Interviewer: The target is a DUF4189 domain-containing protein from Aggregatibacter.

Its sequence is: MRKLMVMMAIFWSILSYGKEERVYPSQPPKLDFPMHWSVIAYNPHTGAFGYGDNNMSKAAERAALQGCVQASNDDKTQDCRVVASGNHVCVALAVGQQPNIYGMAQVGYRDPEKAEEKALQQCHVHGENCSVVLSACGK

The starting minibinder is: DDQEELELAVEEVLALIEAKLKTKAAQKKGIRLMKLIERLAKKSPDPNNFEMYLIVKKRFDWNLHKANQ

Predicted starting complex, target first:
């Protein structure tokens, strides 16, 4: 009787320990980051561009620069540079009659039209025939 | 700069988690990196950095516990 009661108490303690929330859930906690960086890279000599979207700014920058380099077709790829970068924003790029005539903007999340308008406005300060070539919003 | 240092430390912790923290050396390194991440995130003027720290900490602590079962 005494030995059985002790064994049952040990077993009960093990079961209670296993049910405690501090013991940890059965699934790994998610890496669900609520906000992302939006990054535009641009080559003002070739007109190539790339876009990155990531919760970490350097990962977003790498993706944008890689896209810009790939789009440059091995021509002046070292001239790719970040021209817009923000957390939880909409970004836009507008390009005019030549690649060195461009504008970019970033605005608060959910207003891509305003980012486009500002990018066009900046581009038109420097030249003519501006059009939006990239418009995106980060999470 | 502090933002680059923070993000590199987070990437390194996530790589250790992917490798499953199988050695005591990897676990000690992860613990050191988590202390660095905490310090940099608390210092940062960007509140999103502290939120990133909390998310990574939950996952790291889970993986550390799993590795020591």
């Amino acid at each position: 009787m005494r030995k059985l009661m002790v064994m049952m108490a040990i077993f009960w303690s093990i079961l209670s320990y296993g049910k405690e929330e501090r013991v940890y859930p059965s699934q790994p906690p998610k890496l669900d980051f609520p906000m992302h960086w939006s990054v535009i890279a641009y080559n003002p000599h070739t007109g190539a561009f790339g876009y990155g979207d990531n919760n970490m700014s350097k990962a977003a920058e790498r993706a944008a620069l890689q896209g810009c380099v790939q789009a440059s077709n091995d021509d002046k790829t070292q001239d790719c540079r970040v021209v817009a970068s923000g957390n939880h924003v909409c970004v836009a790029l507008a390009v005019g009659q030549q690649p060195n005539i461009y504008g970019m903007a970033q605005v608060g999340y959910r207003d891509p039209e305003k980012a486009e308008e500002k990018a066009l406005q900046q581009c038109h300060v420097h030249g003519e025939n501006c059009s939006v070539v990239l418009s995106a919003c980060g999470k | 700069d502090d933002q680059e240092e923070l993000e590199l430390a987070v990437e390194e912790v996530l790589a250790l988690i992917e490798a499953k923290l199988k050695t005591k050396a990897a676990q000690k390194k992860g613990i050191r990196l988590m202390k660095l991440i905490e310090r940099l995130a608390k210092k940062s003027p960007d509140p999103n950095n502290f939120e990133m720290y909390l998310i990574v900490k939950k996952r790291f602590d889970w993986n550390l516990h799993k590795a020591n079962q």

Designer: Every structure and outcome here is a computational prediction, untested by experiment.

Interviewer: Is complex formation favoured or disfavoured by the binder changes p.Trp62Phe and p.His65Met?

Designer: Strongly disfavoured, in the prediction. In the binder's third helix, Trp62 lies against target Tyr24, Pro25, Gln27, Pro28 and Pro29 and hydrogen-bonds to the backbone of Pro25 and Gln27, while His65 touches Tyr24. The candidate has no reliable placement. Phenylalanine lacks tryptophan's hydrogen-bond donor, which may matter, but either change could contribute.

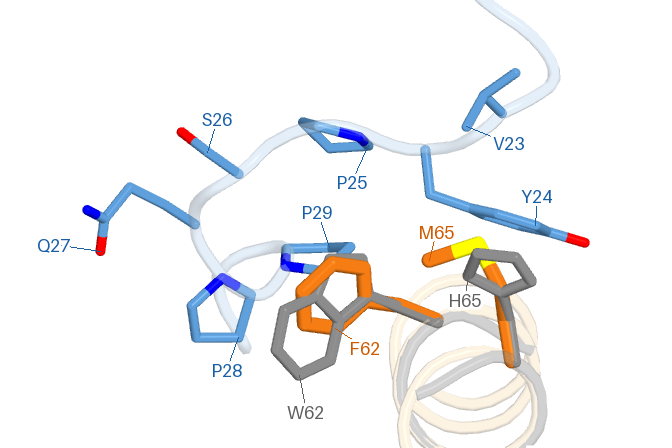
Binder p.Trp62Phe and p.His65Met overlaid on the parent pose, with old side chains gray, new ones orange and target Val23 through Pro29 blue. Here and below, any dashes link polar atoms that lie close in one sampled model; the text goes by what most predictions agree on, which may be fewer bonds.

Interviewer: In what direction, if any, would p.Trp62Met alone move binding?

Designer: Sharply downward, as modelled, again without a dependable pose. This isolates binder Trp62. A flexible methionine probably cannot replace a broad ring that both rests against prolines and bonds to the target loop's backbone.

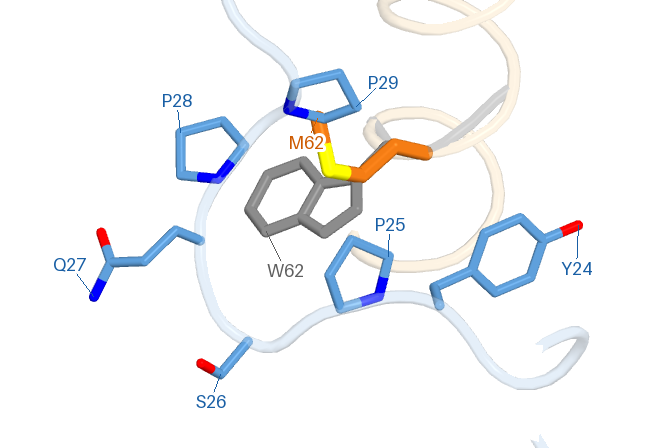
Binder p.Trp62Met overlaid on the parent pose, beside target Tyr24 through Pro29.

Interviewer: Does the candidate with p.Glu4Arg and p.Glu11Met lose affinity?

Designer: Yes, much of the predicted affinity is lost. In the binder's first helix, Glu4 only grazes target Lys58, while Glu11 forms a salt bridge with target Arg62. The new contacts are uncertain, but removing two negative charges and adding a positive one plausibly suits this basic helix poorly.

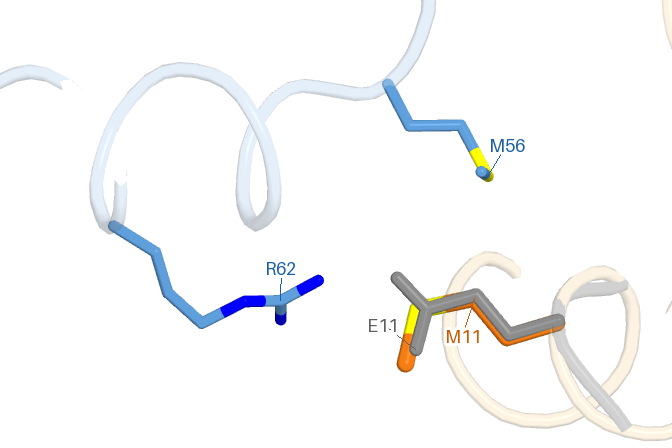
Binder p.Glu11Met overlaid on the parent pose, beside target Met56 and Arg62.

Interviewer: With p.Glu7Ile and p.Glu11Asp, is binding tightened or loosened?

Designer: Loosened, by the look of the prediction, with no clear docking position. Binder Glu7 rests against target Met56 and Ser57, hydrogen-bonding to Ser57 and to the backbone of Ser57 and Lys58. Isoleucine's side chain cannot make those bonds, and the shorter Asp11 may struggle to reach target Arg62. Their effects cannot be separated here.

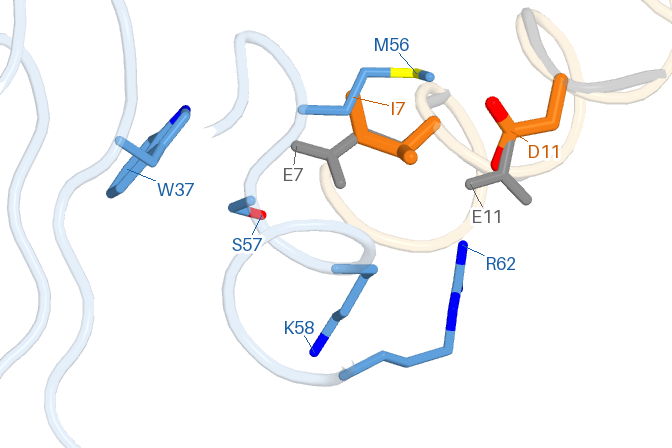
Binder p.Glu7Ile and p.Glu11Asp overlaid on the parent pose, beside target Trp37, Met56, Ser57, Lys58 and Arg62.

Interviewer: True or false: p.Glu51Arg would cost the binder some of its binding.

Designer: False; it gains predicted binding, and this candidate becomes the parent sequence. Position 51, in the third helix, touches target Pro34 with either side chain, and neighbouring binder Met52 now also reaches target Met35. That extra packing may help, though the contacts do not show why reversing the charge brings it about.

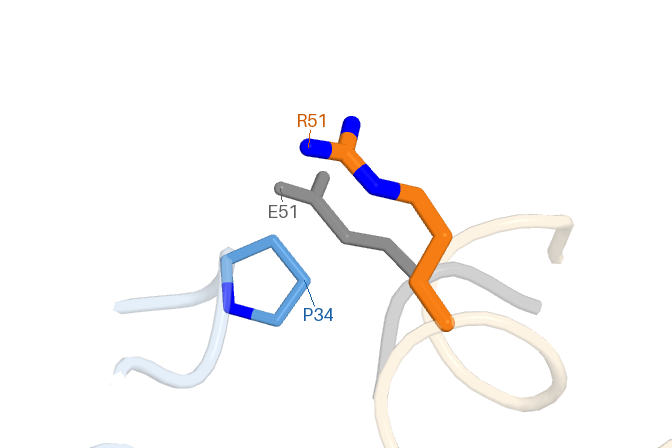
Binder p.Glu51Arg beside target Pro34.

Interviewer: Summarise the binding consequence of p.Lys20Gly with p.Leu54Lys.

Designer: Enhanced binding is predicted, so both join Arg51 in the parent sequence. Neither loop position 20 nor third-helix position 54 keeps a steady contact with the target, before or after. Elsewhere, binder Glu7 gains a hydrogen bond to the backbone of target Ala59, and binder Asp61 gains a salt bridge with target Arg22. The benefit seems indirect, perhaps through how the helices settle, and neither change can be credited alone.

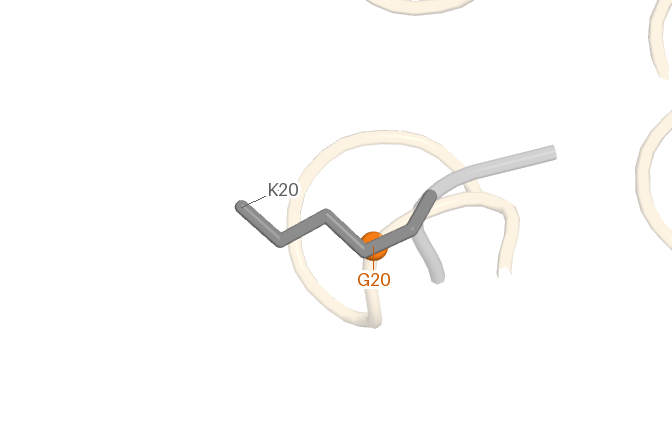
Binder p.Lys20Gly, with no target residue near enough to draw.

Interviewer: Is complex formation favoured or disfavoured by p.Arg59Asn with p.Trp62Ser?

Designer: Heavily disfavoured, as computed. Binder Arg59, in the third helix, lies along target Pro28, Pro29 and Leu31 and hydrogen-bonds to the Pro29 backbone. Shortening both it and Trp62 probably removes much of the surface holding that loop, and no trustworthy pose emerges.

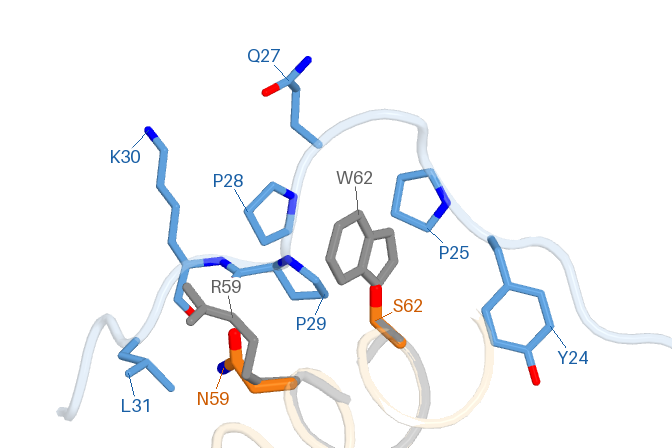
Binder p.Arg59Asn and p.Trp62Ser overlaid on the parent pose, beside target Tyr24, Pro25 and Gln27 through Leu31.

Interviewer: Which way, if any, would p.Glu7Leu move binding?

Designer: Steeply downward in the prediction, leaving the binder's placement unresolved. The parent's Glu7 hydrogen-bonds to the backbone of target Ser57, Lys58 and Ala59. A carboxylate suits the exposed amide groups at the start of a helix, so leucine probably fails by offering bulk without those bonds.

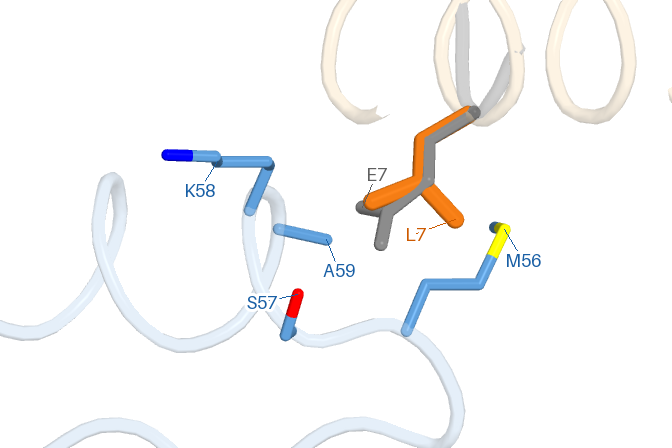
Binder p.Glu7Leu overlaid on the parent pose, beside target Met56 through Ala59.

Interviewer: Does the p.Gln3Tyr candidate lose affinity?

Designer: Yes, a large loss is predicted. Binder Gln3, in the first helix, rests against target Lys58, whereas tyrosine packs against and hydrogen-bonds to target Trp37. Binder Glu7 also bonds to Trp37, and both it and binder Asp1 lose their hold on target Lys58. The new ring seems to draw the helix away from more useful contacts.

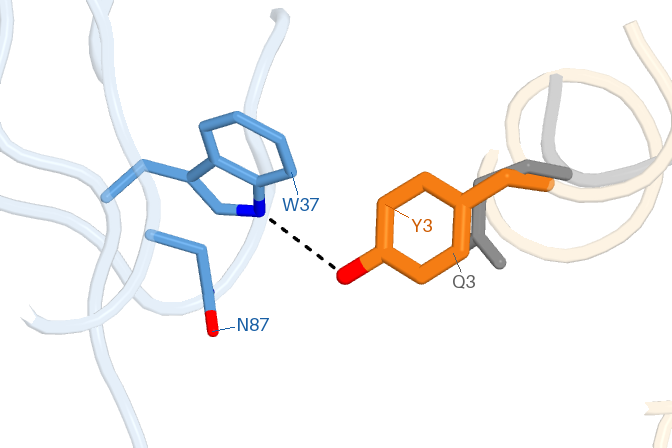
Binder p.Gln3Tyr beside target Trp37 and Asn87, with the parent overlaid on the new pose.

Interviewer: With p.Ile55Phe, is binding tightened or loosened?

Designer: Greatly loosened, judging by the prediction. Binder Ile55, in the third helix, sits against target Leu31 and Phe33. Phenylalanine keeps both and adds target Asp32, but binder Arg59 loses its packing against target Pro29. The larger ring may crowd the loop and disturb the fit nearby.

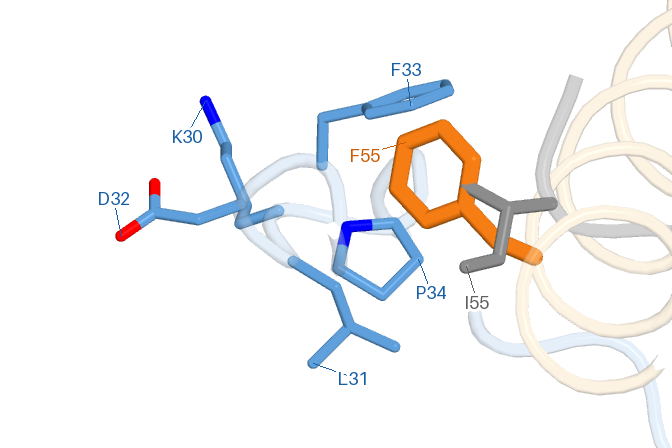
Binder p.Ile55Phe beside target Lys30 through Pro34.

Interviewer: True or false: p.Arg59Gln would cost the binder some binding.

Designer: True, predicted binding is lost. Glutamine still touches target Leu31 but gives up Pro28, Pro29 and the backbone hydrogen bond. It is probably too short to cover the stretch that arginine spans.

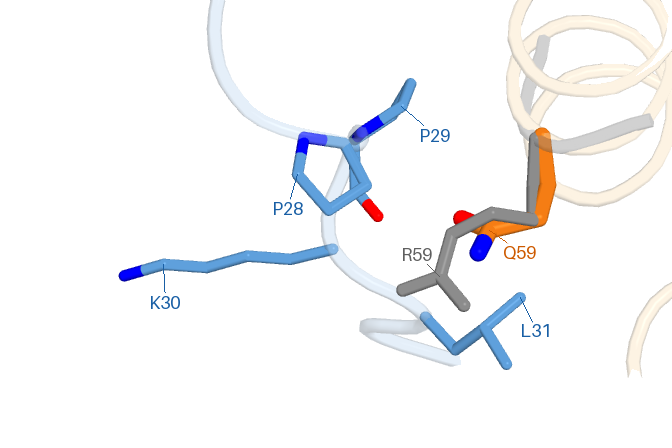
Binder p.Arg59Gln beside target Pro28 through Leu31.

Interviewer: Summarise what p.Glu7Asp does to binding.

Designer: Much reduced binding, as modelled. Aspartate touches target Trp37 in place of glutamate's hydrogen bonds at Ser57 through Ala59, and the pose shifts. Binder Val10 moves from target Met56 to Phe33, while binder Asp1 and Gln3 let go of target Lys58. Since the charge is unchanged, glutamate's extra reach appears to matter.

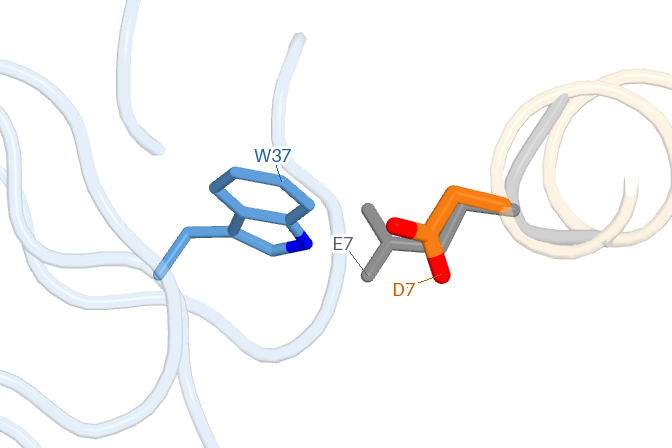
Binder p.Glu7Asp beside target Trp37, with the parent overlaid on the new pose.

Interviewer: Is complex formation favoured or disfavoured by p.Asn48Ile and p.Lys58Ile in the binder's third helix?

Designer: Strongly disfavoured, in the prediction. Position 48 keeps target Pro34 and adds Met35, while binder position 58 keeps target Pro29. The losses lie elsewhere: binder Gln3 leaves target Lys58, Glu7 loses its bond to target Ala59, and Ile55 leaves target Phe33. These branched side chains may alter how the binder sits, though their own contacts do not explain the drop.

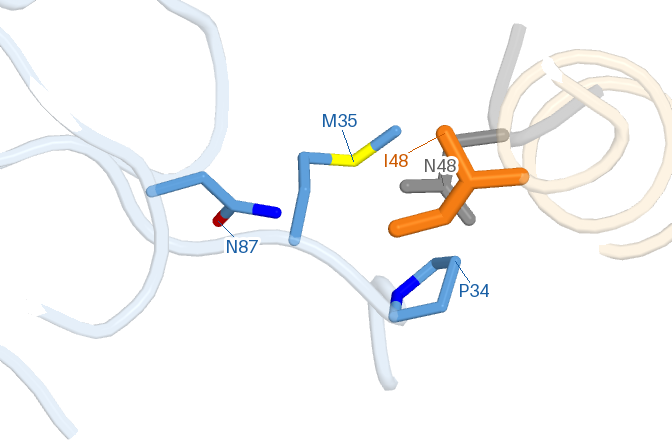
Binder p.Asn48Ile beside target Pro34, Met35 and Asn87.

Interviewer: In what direction, if any, would p.Lys57Ala with p.Asp61Pro move binding?

Designer: Far downward, as computed, with no reliable pose. Binder Lys57 sits near the similarly charged target Arg22, with which binder Asp61 forms a salt bridge. Alanine might ease the repulsion, but proline removes the bridging charge and may distort the third helix right beside Trp62. Neither change is tested alone.

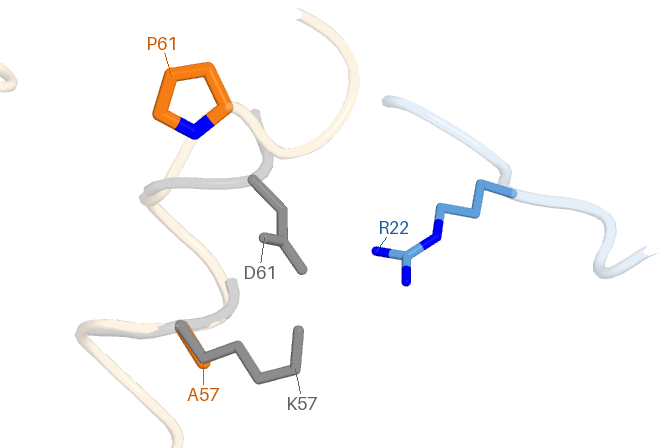
Binder p.Lys57Ala and p.Asp61Pro overlaid on the parent pose, beside target Arg22.

Interviewer: Does the p.Arg59Tyr candidate lose affinity?

Designer: No, predicted affinity is roughly preserved, and the parent sequence keeps Arg59. Tyrosine covers target Pro28, Pro29 and Leu31 without arginine's backbone hydrogen bond. Set beside the glutamine result, this suggests that covering the prolines matters more than that bond or the charge.

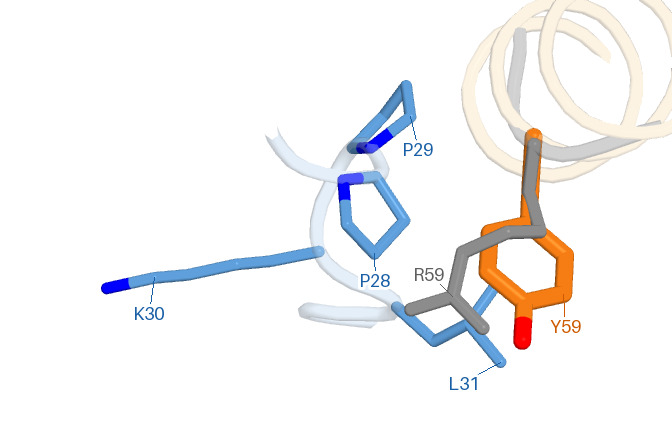
Binder p.Arg59Tyr beside target Pro28 through Leu31.

Interviewer: With p.Gln3Lys and p.Glu7His, is binding tightened or loosened?

Designer: Loosened a great deal, by the look of the model. Both positions leave the target patch around Lys58 as the pose shifts. Binder Lys3 only brushes target His88, while His7 lies against target Asn87 and His88 and bonds to the Asn87 backbone. Binder Val10 and Glu11 trade target Met56 for Trp37. Losing Glu7 could be enough, given its single replacements, though Lys3 may contribute.

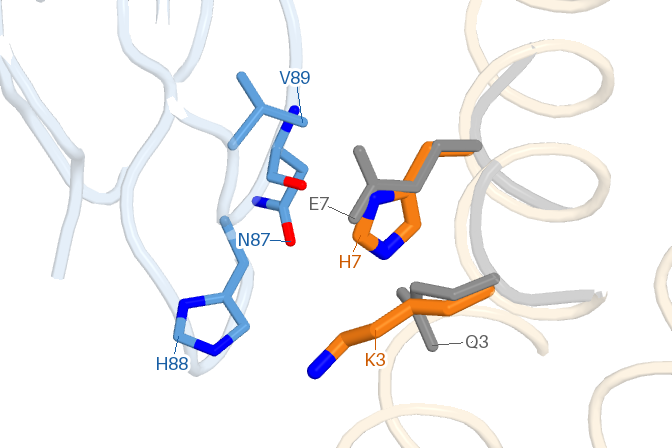
Binder p.Gln3Lys and p.Glu7His beside target Asn87, His88 and Val89, with the parent overlaid on the new pose.

Interviewer: Which design comes out best overall?

Designer: The one carrying p.Lys20Gly, p.Glu51Arg and p.Leu54Lys, which is predicted to bind far better than the start.

Its sequence is: DDQEELELAVEEVLALIEAGLKTKAAQKKGIRLMKLIERLAKKSPDPNNFRMYKIVKKRFDWNLHKANQ

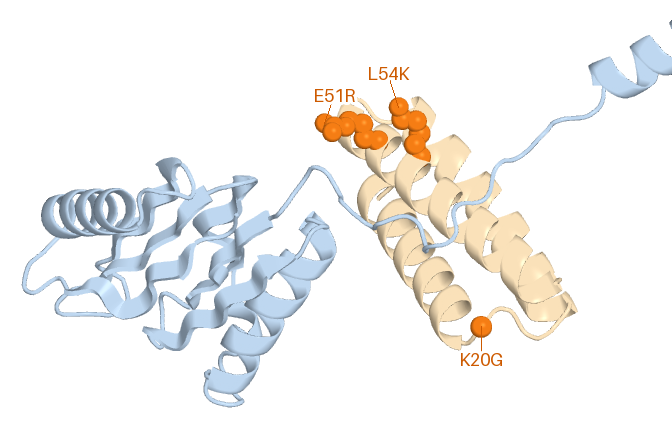
The final complex, with the target pale blue, the binder pale orange and side chains that differ from the start as orange spheres.

Interviewer: What does this target want from a binder?

Designer: The predictions favour holding two neighbouring regions. Along the target's proline-rich loop, they favour tryptophan at binder position 62, a long or broad side chain such as arginine or tyrosine at 59, and isoleucine over phenylalanine at 55. Binder Met52 adds packing against target Phe33 and Met35, and Asp61 pairs with target Arg22.

At the target helix beginning at Ser57, they favour glutamate at binder position 7, apparently for both its length and its hydrogen bonding. Around it, binder Asp1 and Glu11 pair with target Lys58 and Arg62, and glutamine is preferred to tyrosine at 3.

The predicted gains come from Arg51 and from Gly20 with Lys54, which leave both regions engaged. The predictions argue against replacing Glu7 or Trp62 and against shortening Arg59 to glutamine. Less certainly, because the changes come in pairs, they also argue against stripping acidic residues from the first helix, placing isoleucines at 48 and 58, or putting proline in the third helix.